User: A serine on one of the target's strands offers its backbone to a 90-residue minibinder. The target is a HicB-like antitoxin domain-containing protein from the Patescibacteria group.

Target: MNWLNSQSKIRVTELAVSLPVAFIEEGNTVIAYTPSLDLSTCGQNKTEAKKMFEEAVQIFFDDLVESDTVDEVLSGLGWKKDLKQASWVPPVVSQESIGVKVPALA

Starting binder: MSEEEQEEMLKEVKEYLSEMILEGKGGKYRFLGILMARVNNAAQEMDPEELREVISVVEEIIEKEPFSKLGRSYFENILNFAKEQLEALQ

In silico complex, binder last:
Amino acid sequence: MNWLNSQSKIRVTELAVSLPVAFIEEGNTVIAYTPSLDLSTCGQNKTEAKKMFEEAVQIFFDDLVESDTVDEVLSGLGWKKDLKQASWVPPVVSQESIGVKVPALA
Amino acid sequence: MSEEEQEEMLKEVKEYLSEMILEGKGGKYRFLGILMARVNNAAQEMDPEELREVISVVEEIIEKEPFSKLGRSYFENILNFAKEQLEALQ
């Protein structure tokens, strides 16, 4: 058995979804935040914060699956079902950088 | 973070948890992530007596509160980090 045999394997019940993540300095740490789940984690640097974020999201969904509350929770967060693709769509319109004016240093 | 700021932060944690329990709301993982960052930031500068206080409070929270698996993981991270900081000073 190798993983060509396993391409039909257990992952069939999961679909890949990309989430927007902001990495924010907080003192000596980095916070990773996604508005799609209203969820933050942190780490001692960006690499660790990203790892902690990936783990937290996995636990988040594992909890929902175990409690059979995926539909209730994701709908409450504004996610929508795409029945054609049999997938959940996060409530993300776009990600953009917007120029703003900030008071100059005195 | 000063000792006064540490006490205020722990008070906020207790009030937040009480509010979530009383209102039956789901966990607020945005807040817990920020809390974890701030506590771990402060723990890097705490002396051993301050670290033991953090450990004691967090252990009590973990023992007494019915967390989801994810919610619990935030407090376990705080606990483990504080223990690591304490071990490094001894």

What surrounds that serine?

Model: Target S40 lies in the strand running from D38 to C42. The site also includes strand residues E26, T29 and I31, and a helical face bearing A56, I59, F60 and D63. All structures here are models, and every binding outcome is predicted from them, not measured.

User: Binder L32, in helix 2, has no lasting contact with the target. Is binding worse or better with L32→M?

Model: Much better, the prediction says, so this mutant becomes the reference. M32 only grazes target S40, but binder Y29 and G33 gain hydrogen bonds to that serine, and binder I34 meets target I31. Flexible methionine may let its neighbours settle closer.

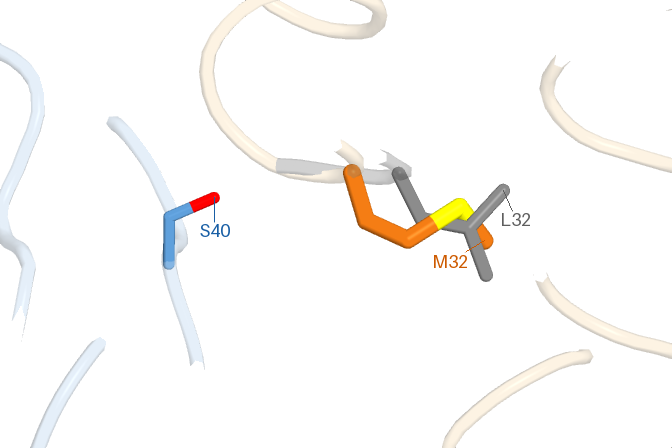
Binder L32→M beside target S40, with the old side chain gray, the new one orange and target residues blue. Each close-up shows one of several predicted models, with close polar atoms joined by dashes; only those that persist from model to model count as bonds in the text.

User: Binder Y29 rests against target L39 and F60, while binder R38 forms a salt bridge with target E26. How does Y29→F with R38→F look?

Model: Poor; predicted binding deteriorates sharply. F29 keeps the hydrophobic contacts but loses a hydrogen bond to target S40, and F38 meets E26 with no charge to offer. Either replacement could be responsible.

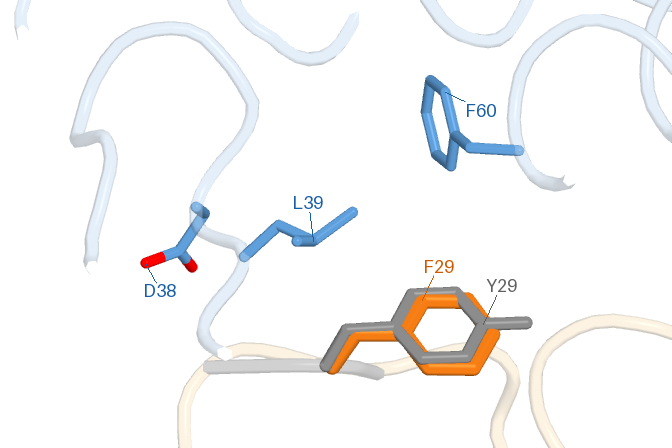
Y29→F with target D38, L39 and F60.

User: Binder loop residue R30 pairs with target D38 through both backbone and charge, and hydrogen-bonds to S40. State how R30→V alters the interaction.

Model: It is expected to be greatly diminished. The mutant cannot be placed reliably on the target, so its contacts are unknown, but valine cannot form the salt bridge.

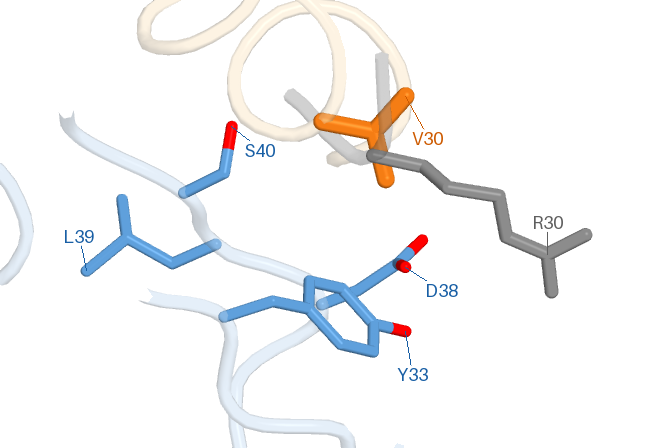
R30→V with target Y33, D38, L39 and S40.

User: Binder F31, in helix 2, just brushes target S40. Is binding worse or better with F31→Q?

Model: Far worse, as modelled. Q31 makes no persistent contact, and binder Y29 and G33 lose hydrogen bonds to S40. The ring may help hold this stretch of the binder in shape.

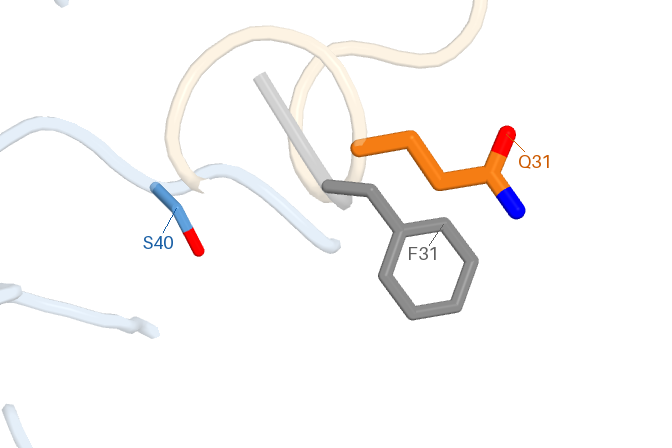
F31→Q beside target S40.

User: Binder M32 grazes target S40, and binder N41 hydrogen-bonds to the backbone of target E26 and N28. How does M32→F with N41→G look?

Model: Poor, with a large predicted drop. F32 still skims S40, G41 loses the asparagine's bonds, and binder Y29 loses one to S40. Glycine may also loosen helix 2, though the two effects cannot be separated.

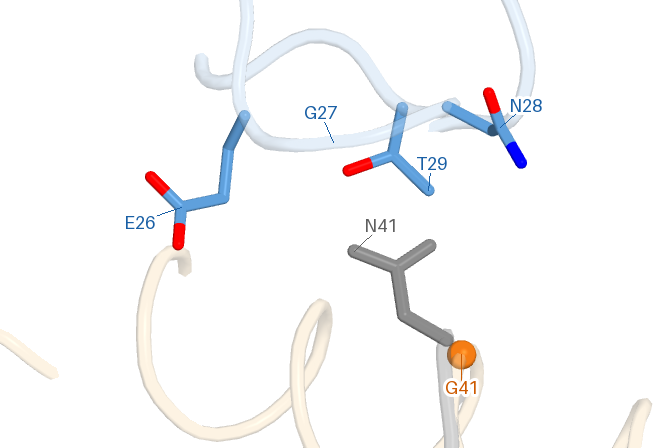
N41→G with target E26, G27, N28 and T29.

User: Back at binder F31, with its light touch on target S40, what does F31→T do to the interaction?

Model: It diminishes it greatly in the prediction, and no trustworthy complex emerges. Small, branched threonine probably cannot supply the ring's support.

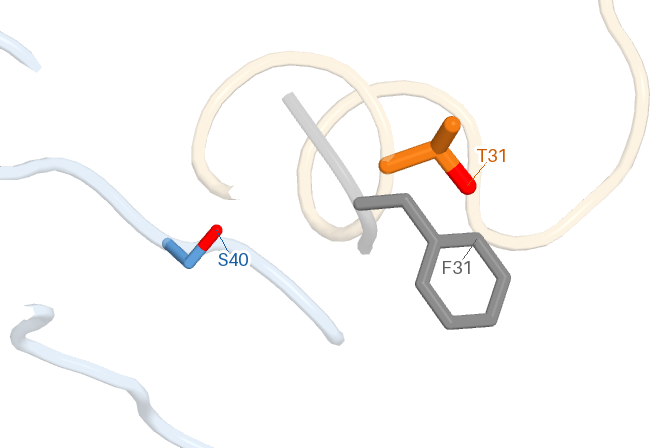
F31→T beside target S40.

User: Binder L70, in helix 4, nestles against target A56, I59 and F60. Is binding worse or better with L70→Y plus F31→R, at the position bordering S40?

Model: Much worse, by prediction, with no dependable placement. Tyrosine may crowd the hydrophobic patch, but other F31 replacements are costly alone, so its share is unknown.

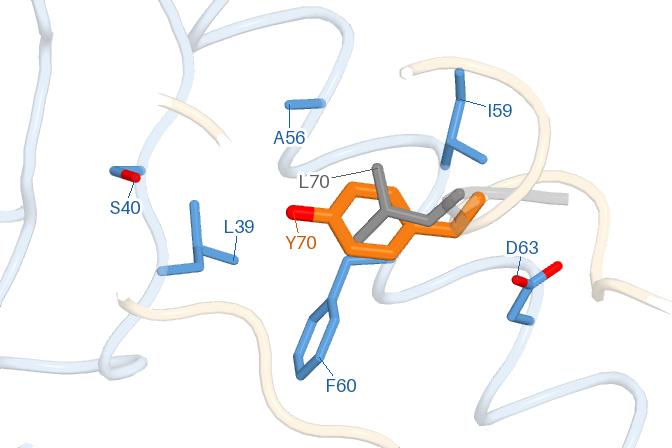
L70→Y with target L39, A56, I59, F60 and D63.

User: How does R30→N look, given the arginine's backbone bonds and its salt bridge to target D38?

Model: Poor; computed binding falls steeply. N30 keeps the backbone bonds to D38 and S40 but lacks the salt bridge. Taken with valine, this suggests the positive charge matters.

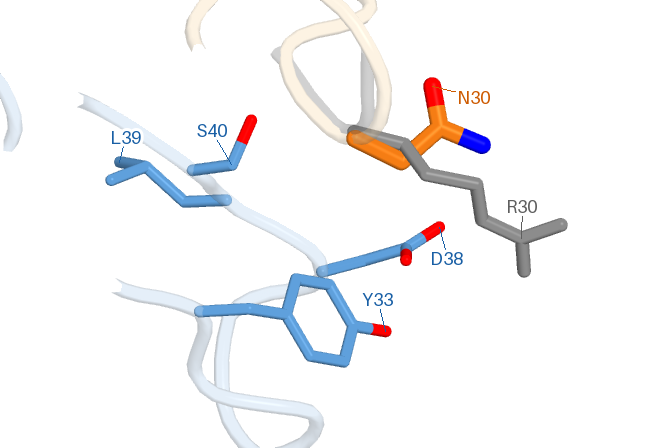
R30→N with target Y33, D38, L39 and S40.

User: State how F31→M, replacing the ring at the edge of target S40, alters the interaction.

Model: The predicted interaction is greatly diminished, and the binder's position is uncertain. Hydrophobicity alone seems insufficient. The ring's shape may matter, since its slim target contact does not explain such sensitivity.

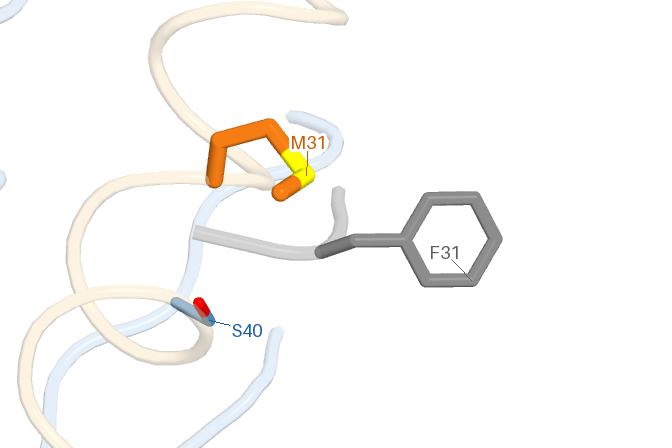
F31→M beside target S40.

User: Binder N40, in helix 2, makes no consistent target contact. Is binding worse or better with N40→I?

Model: Better, in the prediction, and this is the new reference. I40 lies against target T29, binder N41 gains a hydrogen bond to T29, and binder A37 meets target I31. A nonpolar side chain probably helps seat the helix on these strands.

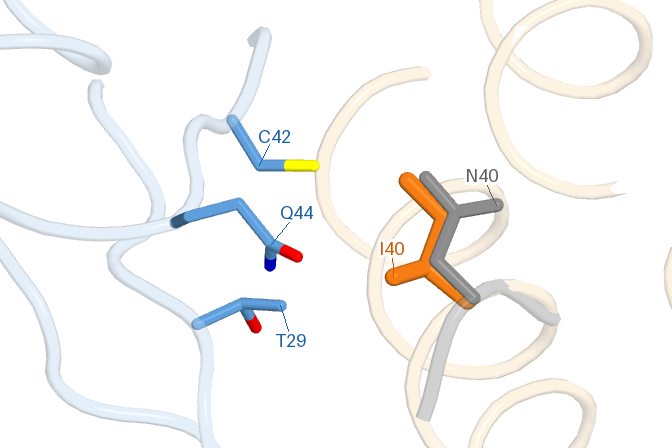
Binder N40→I with target T29, C42 and Q44.

User: Binder I40 now leans on target T29, and binder loop residue S68 hydrogen-bonds to target D63. How does I40→M with S68→T look?

Model: Promising: predicted binding improves, and both replacements carry forward. M40 only brushes target T29 and C42, and T68 skims D63. These lighter contacts do not explain the gain, and neither replacement can be credited alone.

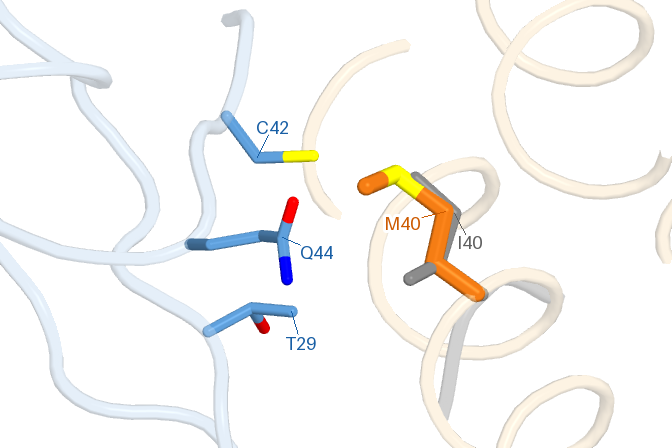
Binder I40→M with target T29, C42 and Q44.

User: Binder Y74, in helix 4, hydrogen-bonds to the backbone of target S40 and lies against T41. How does Y74→M alter the interaction?

Model: It is expected to weaken greatly. M74 merely grazes both, while binder M36 loses target T41 and binder N77 loses target M52. Methionine has no hydroxyl for the backbone bond, which probably accounts for part of the drop.

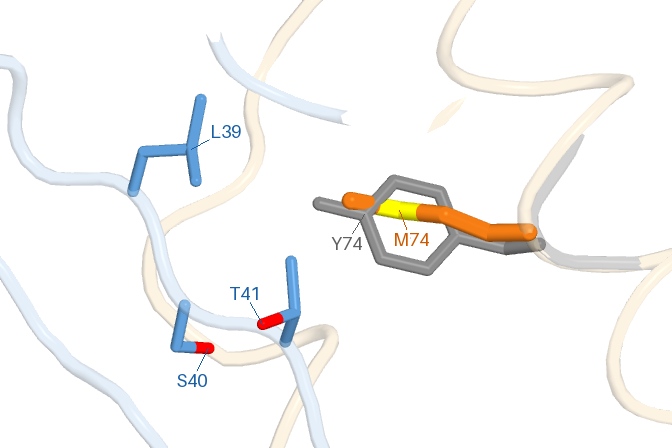
Y74→M with target L39, S40 and T41.

User: Binder G33 pairs backbone to backbone with target S40, and binder N41 engages target E26 through T29. Is binding worse or better with G33→I and N41→L?

Model: Far worse, as computed, with no credible docked arrangement. Isoleucine may obstruct the close approach, and leucine cannot make asparagine's hydrogen bonds. Either might suffice.

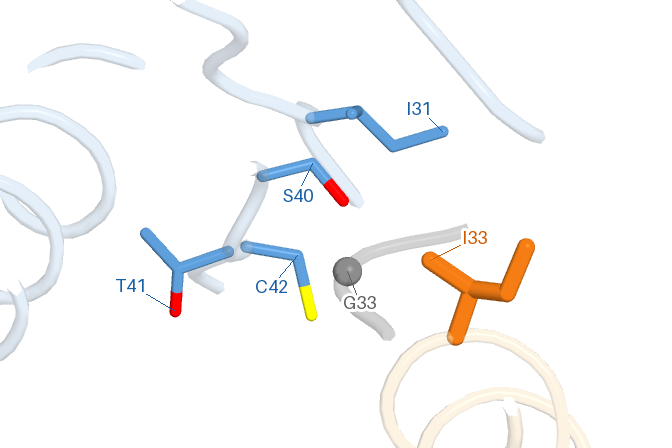
G33→I, with the mutant laid onto the reference's pose, near target I31, S40, T41 and C42.

User: How does G33→R look alone, at that same backbone contact with target S40?

Model: Poor; predicted binding drops heavily, and the pose is again unresolved. Like isoleucine, arginine probably needs room that this spot lacks.

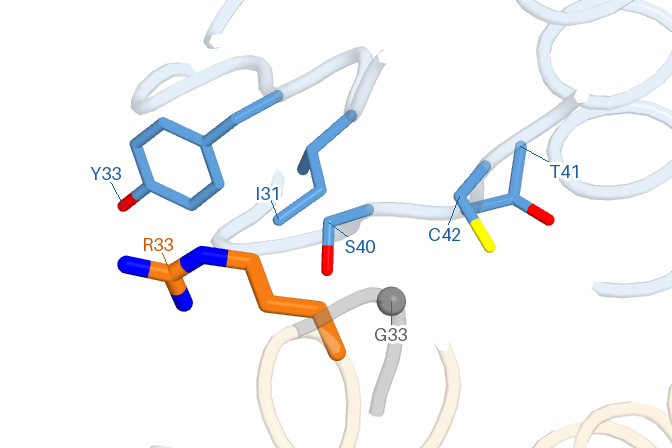
G33→R with target I31, Y33, S40, T41 and C42.

User: State how Y29→G, removing the binder ring that covers target L39 and F60, alters the interaction.

Model: The modelled interaction is greatly diminished. The backbone bonds to S40 survive, but both hydrophobic contacts vanish, and binder N77 loses target M52. Backbone pairing alone seems not to be enough.

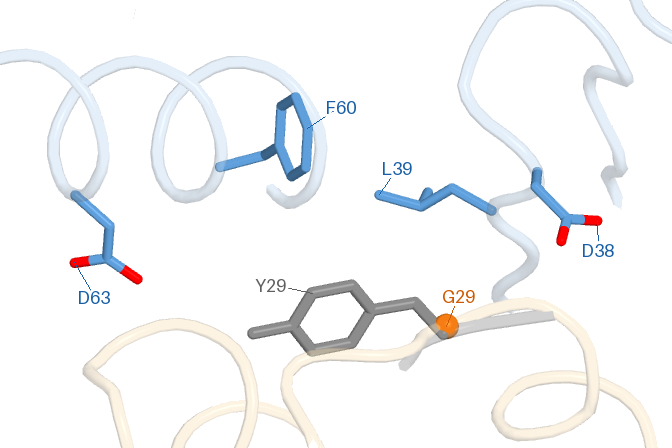
Y29→G with target D38, L39, F60 and D63.

User: Binder Y29 spans target L39 and F60, and binder S73, in helix 4, brushes target I59. Is binding worse or better with Y29→N and S73→N?

Model: Much worse, the prediction says. N73 meets I59 more fully, while N29 keeps L39 but no longer reaches F60. That echoes the glycine mutant, though S73→N may contribute.

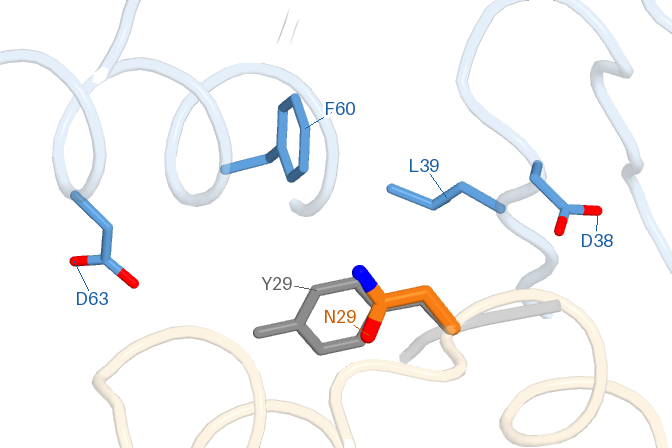
Y29→N with target D38, L39, F60 and D63.

User: Binder L70 sits against target A56, I59 and F60, with a backbone bond to D63. How does L70→G look?

Model: Poor, with a steep predicted loss. Only the backbone bond remains. Glycine presumably leaves the hydrophobic patch uncovered and may destabilize helix 4.

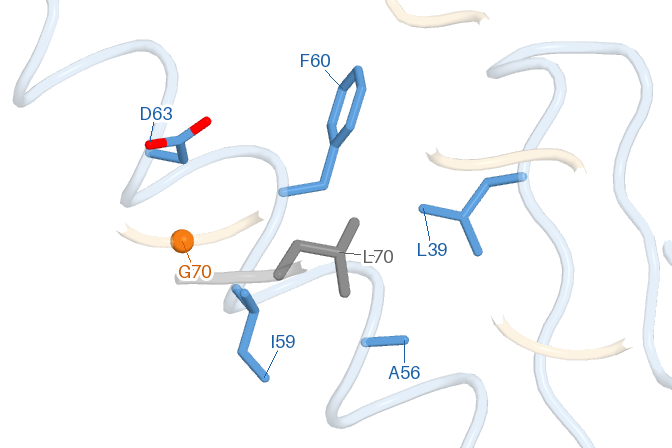
L70→G with target L39, A56, I59, F60 and D63.

User: Which design comes out best overall?

Model: The one carrying L32→M, N40→M and S68→T. It is predicted to bind far better than the start, with a confidently modelled interface.

Final binder: MSEEEQEEMLKEVKEYLSEMILEGKGGKYRFMGILMARVMNAAQEMDPEELREVISVVEEIIEKEPFTKLGRSYFENILNFAKEQLEALQ

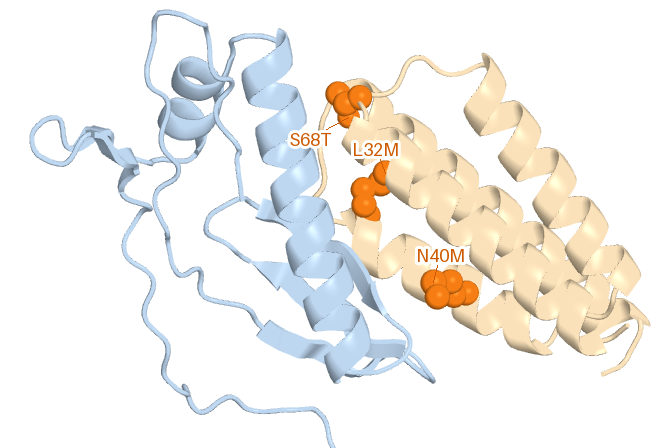
The final complex, with the target pale blue, the binder pale orange and the changed side chains as orange spheres.

User: What does this target want from a binder?

Model: The predictions favor a close fit around target S40, with backbone bonds from binder Y29 and G33 and a side-chain bond from Y74. They favor hydrophobic cover from Y29 over target L39 and F60, and from L70 over target A56, I59 and F60. A positive charge at binder 30 suits target D38. Binder R38 and N41 complement target E26 and the turn after it, though neither is tested alone.

Away from the main contacts, the predictions favor phenylalanine at binder 31, methionine at 32 and a nonpolar side chain at 40, where methionine comes paired with T68. They argue against bulk at binder 33, a neutral residue at 30, stripping the side chains at 29 or 70, and replacing F31 or Y74, even with hydrophobic methionine.